# Nanobody mutants against a Streptomyces polyketide cyclase

The target is a protein annotated as polyketide cyclase / dehydrase and lipid transport, from an unclassified Streptomyces.

Target sequence, possibly one domain of the protein: MQLTMSRLSVPSRTPLPEGLDAELREAGVFWDAVRVPGDSGERVLAVLDDDCGAVIRDACNRTVYFMVRPGAADAWRFPVEARVRVLGTGCYVVVPPPHCDRWAAVFWARPVVNGRVLTRSRRLHAVIQNVVAGASAR

Starting nanobody, numbered sequentially along the chain: QVQLQESGGGLVQAGGSLRLSCAGSGRTFDRSLDAWFRQAPGKEREFVSSIEVPGGFPVYRDSVKGRFTIARDNAANAVYLQMNSLKPEDTAVYYCAALGRENNKLYWGQGTQVTVSS

Folding the sequences together gives this model.
Amino acid sequence: MQLTMSRLSVPSRTPLPEGLDAELREAGVFWDAVRVPGDSGERVLAVLDDDCGAVIRDACNRTVYFMVRPGAADAWRFPVEARVRVLGTGCYVVVPPPHCDRWAAVFWARPVVNGRVLTRSRRLHAVIQNVVAGASAR
Amino acid sequence: QVQLQESGGGLVQAGGSLRLSCAGSGRTFDRSLDAWFRQAPGKEREFVSSIEVPGGFPVYRDSVKGRFTIARDNAANAVYLQMNSLKPEDTAVYYCAALGRENNKLYWGQGTQVTVSS
Repeated sequence: MQLTMSRLSVPSRTPLPEGLDAELREAGVFWDAVRVPGDSGERVLAVLDDDCGAVIRDACNRTVYFMVRPGAADAWRFPVEARVRVLGTGCYVVVPPPHCDRWAAVFWARPVVNGRVLTRSRRLHAVIQNVVAGASAR
Repeated sequence: QVQLQESGGGLVQAGGSLRLSCAGSGRTFDRSLDAWFRQAPGKEREFVSSIEVPGGFPVYRDSVKGRFTIARDNAANAVYLQMNSLKPEDTAVYYCAALGRENNKLYWGQGTQVTVSS
């Protein structure tokens, strides 16, 4: 494999795919993922607008994934019906490459800008809590 | 619990083809994706290909794109990896895996050896 020759002698993984296609990547290494499904996920994304890192949208499963510093969300708690999940070591997420976004089932809802992958955990936590509290009031 | 079983591995000369199959016990497991990984001696396990359930959208690592084809038989609840134009660098134990829709955890098969001689 010639495309990664600079990394052949140092077998380190990168936070995002380096090729042209999405890859299935393990959380807990460079990022943990916070999965927010359905209308709540879209609402969190809308409230954050561009005040976030990169965000993955999985159109087929109608969910979004926010990426945070590993361990940052371990103590977060949400109502069970919100179906929010914190995904760390042992969990996997399909991750698109940072610059290519041809239509596919998984793509960037928010792109990587200036190398920023992670969303600030306190901000994300507060927004999710407000969105899921508003949804449960219904 | 979830049990996945690979078959179809073996010894083949470079340039040859093999077709791997993966079938699971436990028909109630709700998966969002089926995948193939491989592990060569002394290396970390690496992603090879995946296919979404039920949408069928495939993903491939760059080094196998155009040579390998992943396919799913939804009626049989089975996934296949057609491997053409095999190279010695493809020598590895190939693992099938399924991604749980609710927990994003991978459930692994036992592995099948693929050996490509030069």

All structures and outcomes here are computed, and none has been checked by experiment.

## N104G

In the nanobody's CDR3, N104 hydrogen-bonds to target R35, Y65 and the backbone of Y92, and rests against L87. What happens when N104G removes its side chain?

The mutant ranks lower than the starting design, which remains the reference. G104 keeps only the main-chain hydrogen bond with target Y92. The nanobody also moves, and its F37 and F57 leave target L24 and A104. The asparagine side chain probably helps fix the loop against the target.

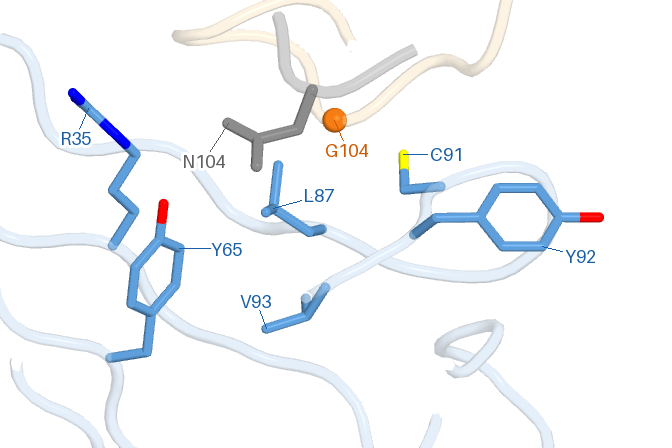
N104G beside target R35, Y65, L87 and Y92, with the old side chain in gray, the new one in orange and target residues in blue. The close-ups each come from a single predicted structure, whose polar contacts are dashed; only those that persist from model to model count as bonds in the text.

## N104E

The same asparagine lies next to the positive charge of target R35. How does a negative residue, N104E, fare there?

Predicted affinity is far lower, so N104 stays. The glutamate forms a salt bridge with target R35 and still reaches Y65 and L87, but the side-chain bond to the Y92 backbone disappears and the nanobody shifts. Asparagine can both donate and accept hydrogen bonds, whereas the longer glutamate only accepts. The site seems to value that fit above an opposite charge.

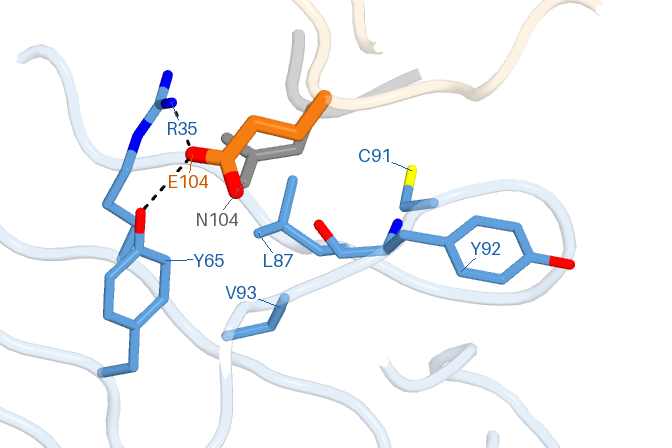
N104E with target R35, Y65, L87 and Y92.

## S32R

S32, in CDR1, only grazes target N61. What does the long, positive side chain of S32R do?

It brings a predicted gain, and this mutant becomes the reference. R32 forms a salt bridge with target D58, while the nanobody's E52 no longer sits close to that aspartate. Trading a repulsion for an attraction plausibly explains the gain, despite nanobody F57 losing target A104.

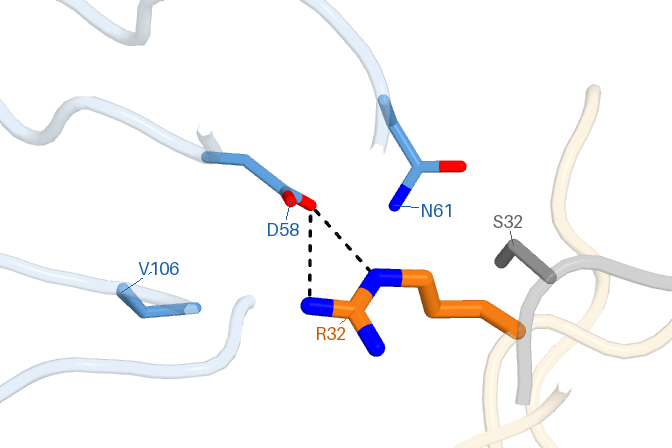
S32R with target D58, N61 and V106.

## N103T

CDR3 residue N103 makes only faint contact with target R35, L87 and C91. What follows from N103T, another small polar residue?

The ranking is essentially unchanged, and the reference keeps N103. Threonine brushes target L87 and C91, the nanobody settles differently, and its E102 gains a salt bridge with target R35. This side chain appears to contribute little in either form.

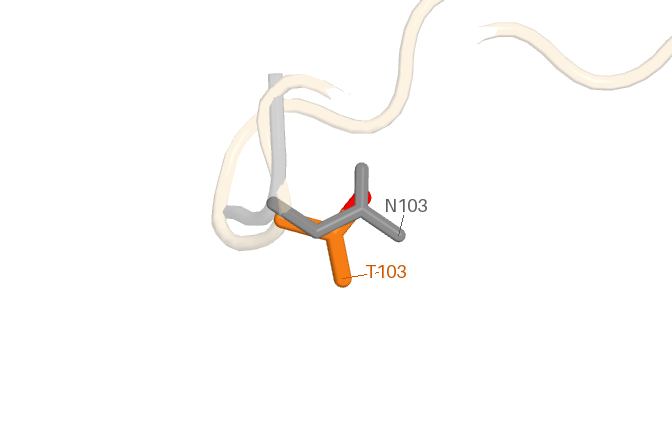
N103T, with no target residue near enough to be drawn.

## E52Y

In the reference, E52 of CDR2 just skims target A105. How does E52Y, swapping an acid for an aromatic ring, compare?

The two perform about equally in silico, so the change is not kept. Y52 hydrogen-bonds to target D58 and lies against D58, C60 and V106, and nanobody E102 pairs with target R35. However, nanobody R32 comes close to that same positive R35, and N104 loses its bond to target Y65. These effects may cancel.

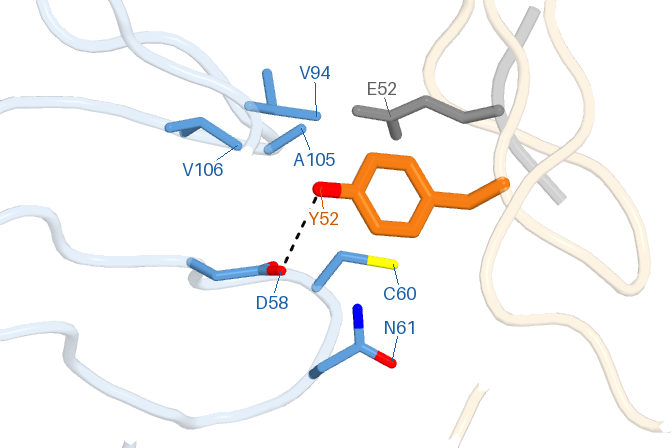
E52Y with target D58, C60, V94 and V106.

## L33N/N103F/N104I/K105F

L33 in CDR1 lightly touches target L24 and V94. In CDR3, N103 is marginal, N104 holds its hydrogen-bond network, and K105 leans on target C91. What comes of L33N/N103F/N104I/K105F?

The mutant ranks far lower and is dropped. No reliable binding arrangement emerges, so its contacts cannot be read. Isoleucine cannot make the side-chain hydrogen bonds of N104, which makes it a suspect, but any of the changes could contribute.

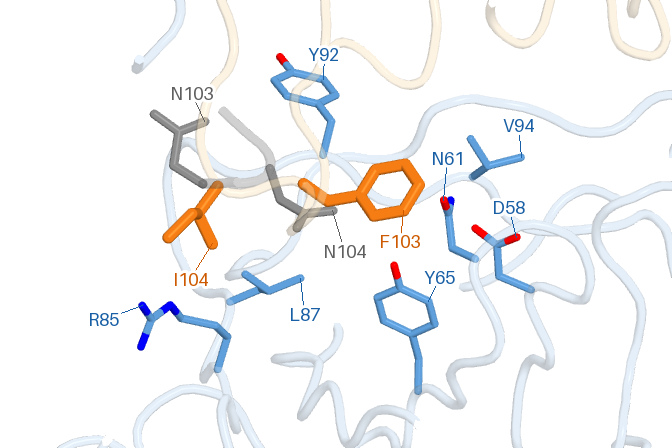
N103F and N104I with target Y65, R85, L87 and Y92.

## K105W/L106W

K105 lies against target C91, and its CDR3 neighbor L106 against target L24 and Y92. What is the effect of placing tryptophan at both, K105W/L106W?

The result is a large predicted loss, and the reference stands. The complex cannot be modelled with confidence. Adjacent bulky rings may crowd the loop where it meets the target strand, though neither is tested alone.

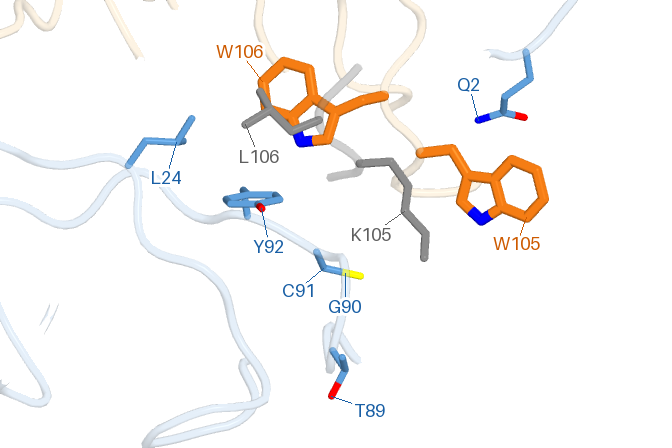
K105W and L106W with target L24, G90, C91 and Y92.

## E102N/L106F

E102, in CDR3, hydrogen-bonds through its backbone to target R35 and R85, while L106 sits on target L24 and Y92. Where does E102N/L106F rank?

Far below the reference, so neither change is kept. Again there is no dependable placement of the nanobody. Removing a negative charge near the target's arginines could hurt, as could enlarging L106, and this mutant cannot separate the two.

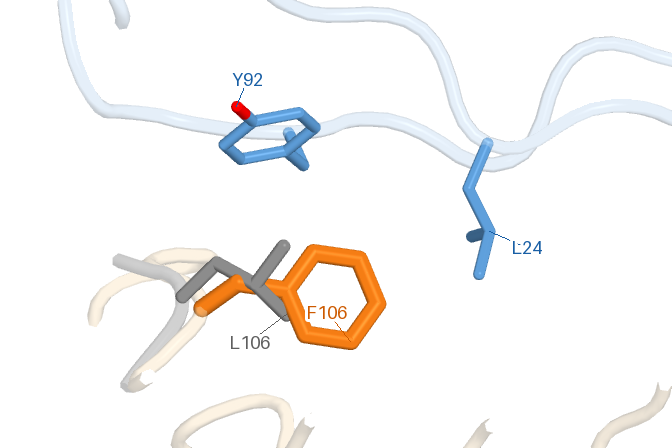
L106F with target L24 and Y92.

## L99I/R101F/L106F/Y107V

Within CDR3, L99 meets target Y92, R101 hydrogen-bonds to target N61 and, through its backbone, to R35, and L106 covers target L24 and Y92. Y107 has no stable partner. How does L99I/R101F/L106F/Y107V do?

It underperforms by a wide margin in silico and is set aside. F106 retains the leucine's partners, but I99 hardly reaches target Y92, and F101 only brushes target R35 and R85. The nanobody moves, breaking its R32 salt bridge to target D58 and its hydrogen bonds from E102 to target R35 and from N104 to target Y65. The eroded polar network is a likely cause, although no single change can be blamed.

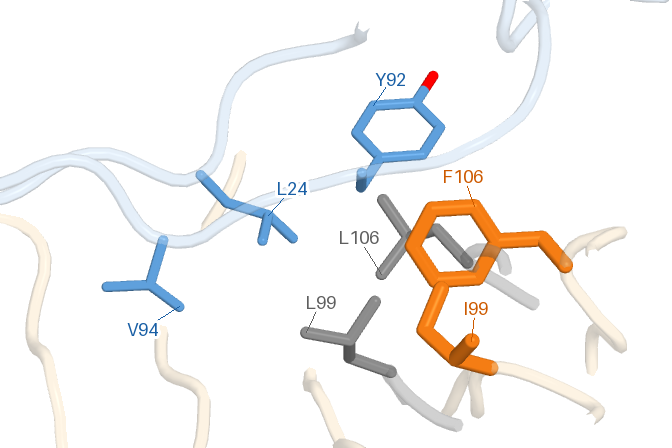
L99I and L106F with target L24, Y92 and V94.

## F57Y

F57, in CDR2, rests on target W103 in the reference. What does adding a hydroxyl with F57Y do?

Predicted affinity stays about level, and F57 remains. Y57 makes only a glancing contact with target A104. The ring's partners vary between models, suggesting a loosely held part of the interface.

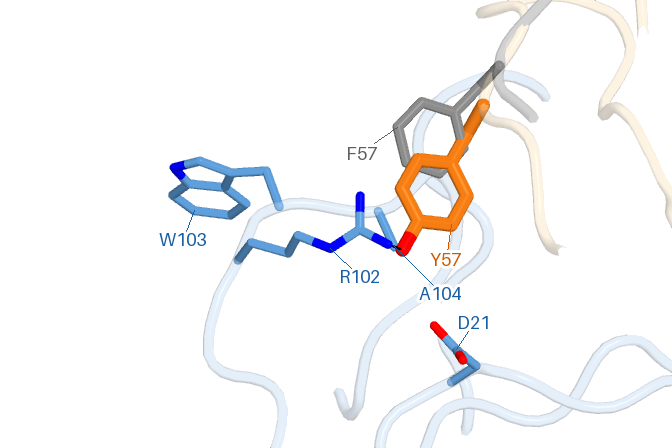
F57Y with target D21, R102, W103 and A104.

## E52Y/L99M

E52 still makes only slight contact with target A105, and L99 lies on target Y92. What happens when the tyrosine change is paired with methionine in E52Y/L99M?

This mutant ranks higher and takes over as the reference. Y52 hydrogen-bonds to target D58 and contacts D58, C60, V94 and V106, while M99 stays on target Y92. Framework residue F37 now reaches target Y92 too, and nanobody V59 meets target A22. Nanobody R32 loses its salt bridge and sits near target R35.

Since E52Y alone makes no clear difference, methionine seems to matter, at least alongside Y52. Its flexible, unbranched chain may let the surrounding hydrophobic surfaces fit together more closely.

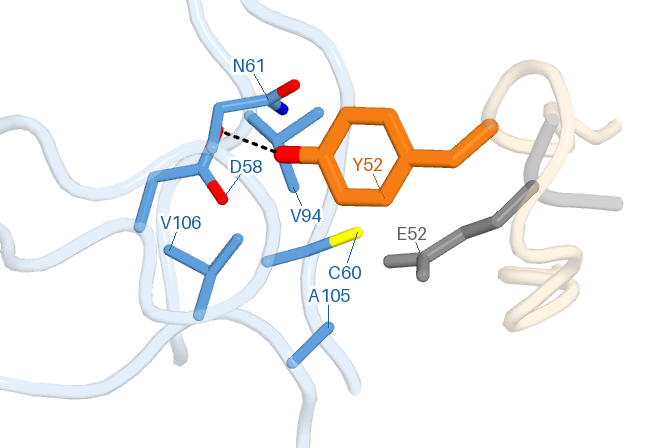
E52Y with target D58, C60, V94 and V106.

## L33Y

In the new reference, L33 of CDR1 sits against target L24. What does the larger ring of L33Y bring?

A predicted loss, so leucine is retained. Y33 touches target L24 and V94, and nanobody R32 regains its salt bridge with target D58. Yet nanobody F37, F47 and V59 lose target Y92, L24 and A22, respectively. The ring may prop the surfaces apart, costing more than it adds.

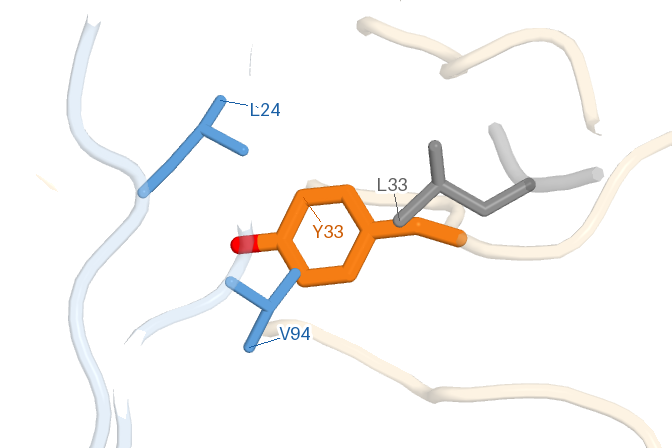
L33Y with target L24 and V94.

## M99W

M99 contacts target Y92. How does the interface respond to the much bigger side chain of M99W?

The mutant falls far lower in the ranking, and M99 stays. Tryptophan spreads over target L24, Y92 and V94 and hydrogen-bonds to the Y92 backbone. But the nanobody shifts, and its F37 loses both target L24 and Y92. As with Y33, a large ring seems to make its own contacts at its neighbors' expense.

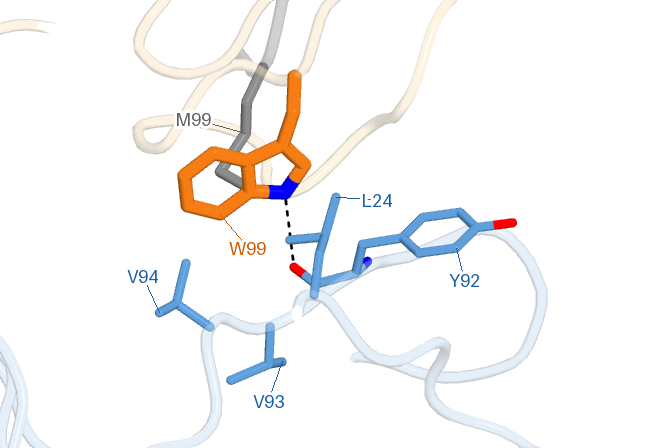
M99W with target L24, Y92, V93 and V94.

## R32S/F57Y/P58K/N103T

Nanobody R32 now lies near the like charge of target R35, and F57 rests on target A105. P58 in CDR2 has no lasting contact, and N103 grazes target R35, L87 and C91. What is the result of R32S/F57Y/P58K/N103T?

It outperforms the reference in silico and replaces it. S32 and K58 have no consistent partners, Y57 lies against target A105 and V106, and T103 remains peripheral.

Arginine at 32 apparently helps while paired with target D58, but that pairing is absent from the Y52/M99 design, so serine may simply relieve a repulsion. F57Y and N103T are each neutral alone in the earlier reference, and P58K is never tested separately, so the credit cannot be assigned.

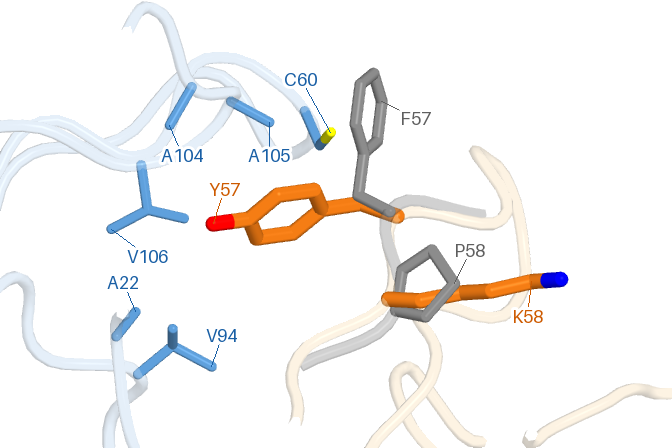
F57Y and P58K with target A22, A104, A105 and V106.

## Y52T/Y107L

Y52 hydrogen-bonds to target D58 and contacts C60, V94 and V106, whereas Y107 makes no regular contact. How does Y52T/Y107L fare?

Predicted affinity is lower, and the reference is kept. Neither T52 nor L107 holds on to the target. Threonine is probably too short to span the patch that tyrosine covers, though an indirect effect of Y107L cannot be excluded.

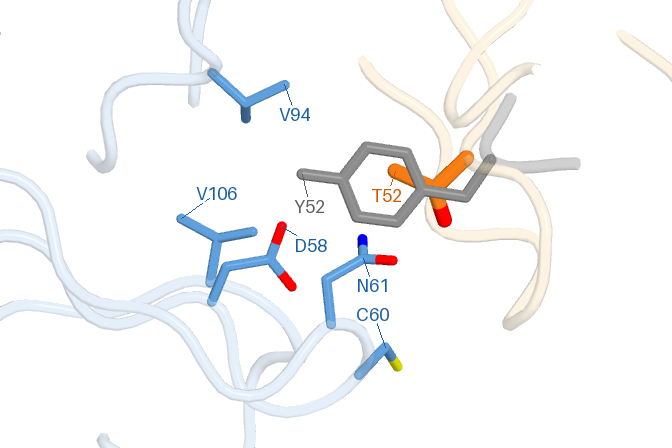
Y52T with target D58, C60, V94 and V106.

## The resulting nanobody

The best design overall carries E52Y/F57Y/P58K/L99M/N103T, with serine restored at 32. It ranks far higher than the start, and its interface is predicted with confidence.

Final sequence: QVQLQESGGGLVQAGGSLRLSCAGSGRTFDRSLDAWFRQAPGKEREFVSSIYVPGGYKVYRDSVKGRFTIARDNAANAVYLQMNSLKPEDTAVYYCAAMGRETNKLYWGQGTQVTVSS

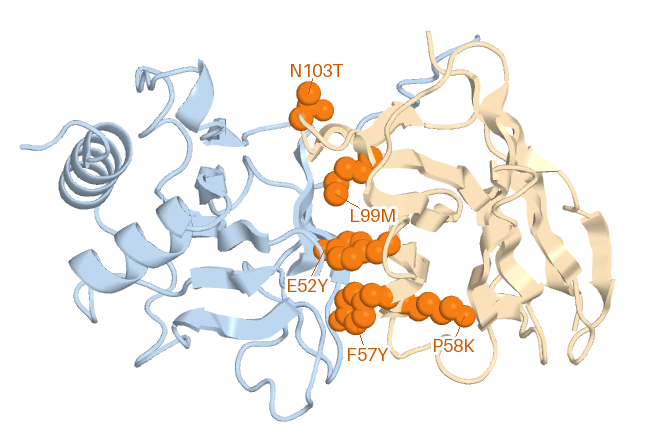
The whole final complex, with the target in pale blue, the nanobody in pale orange and side chains that differ from the start as orange spheres.

## What the target wants from a binder

The predictions favor a CDR3 anchored by hydrogen bonds. Asparagine at 104 links target R35, Y65 and the Y92 backbone, and neither glycine nor glutamate substitutes for it. The backbones of nanobody R101 and E102 also hold target R35.

Around target L24 and Y92, they favor medium-sized hydrophobic side chains: leucine at 33, methionine at 99 and, on less direct evidence, leucine at 106, with framework F37, F47 and W108 completing the surface. Tyrosine at 52, together with M99, suits target D58 and the nonpolar patch of C60, V94 and V106. At the edge, nanobody Y57 lies on target A105 and V106, and framework K65 pairs with target D21.

The predictions disfavor large rings at 33 and 99 and the tested combinations that load CDR3 with aromatics. An unpaired positive charge near target R35 may also be best avoided. A new contact appears worthwhile only when the surrounding fit survives it.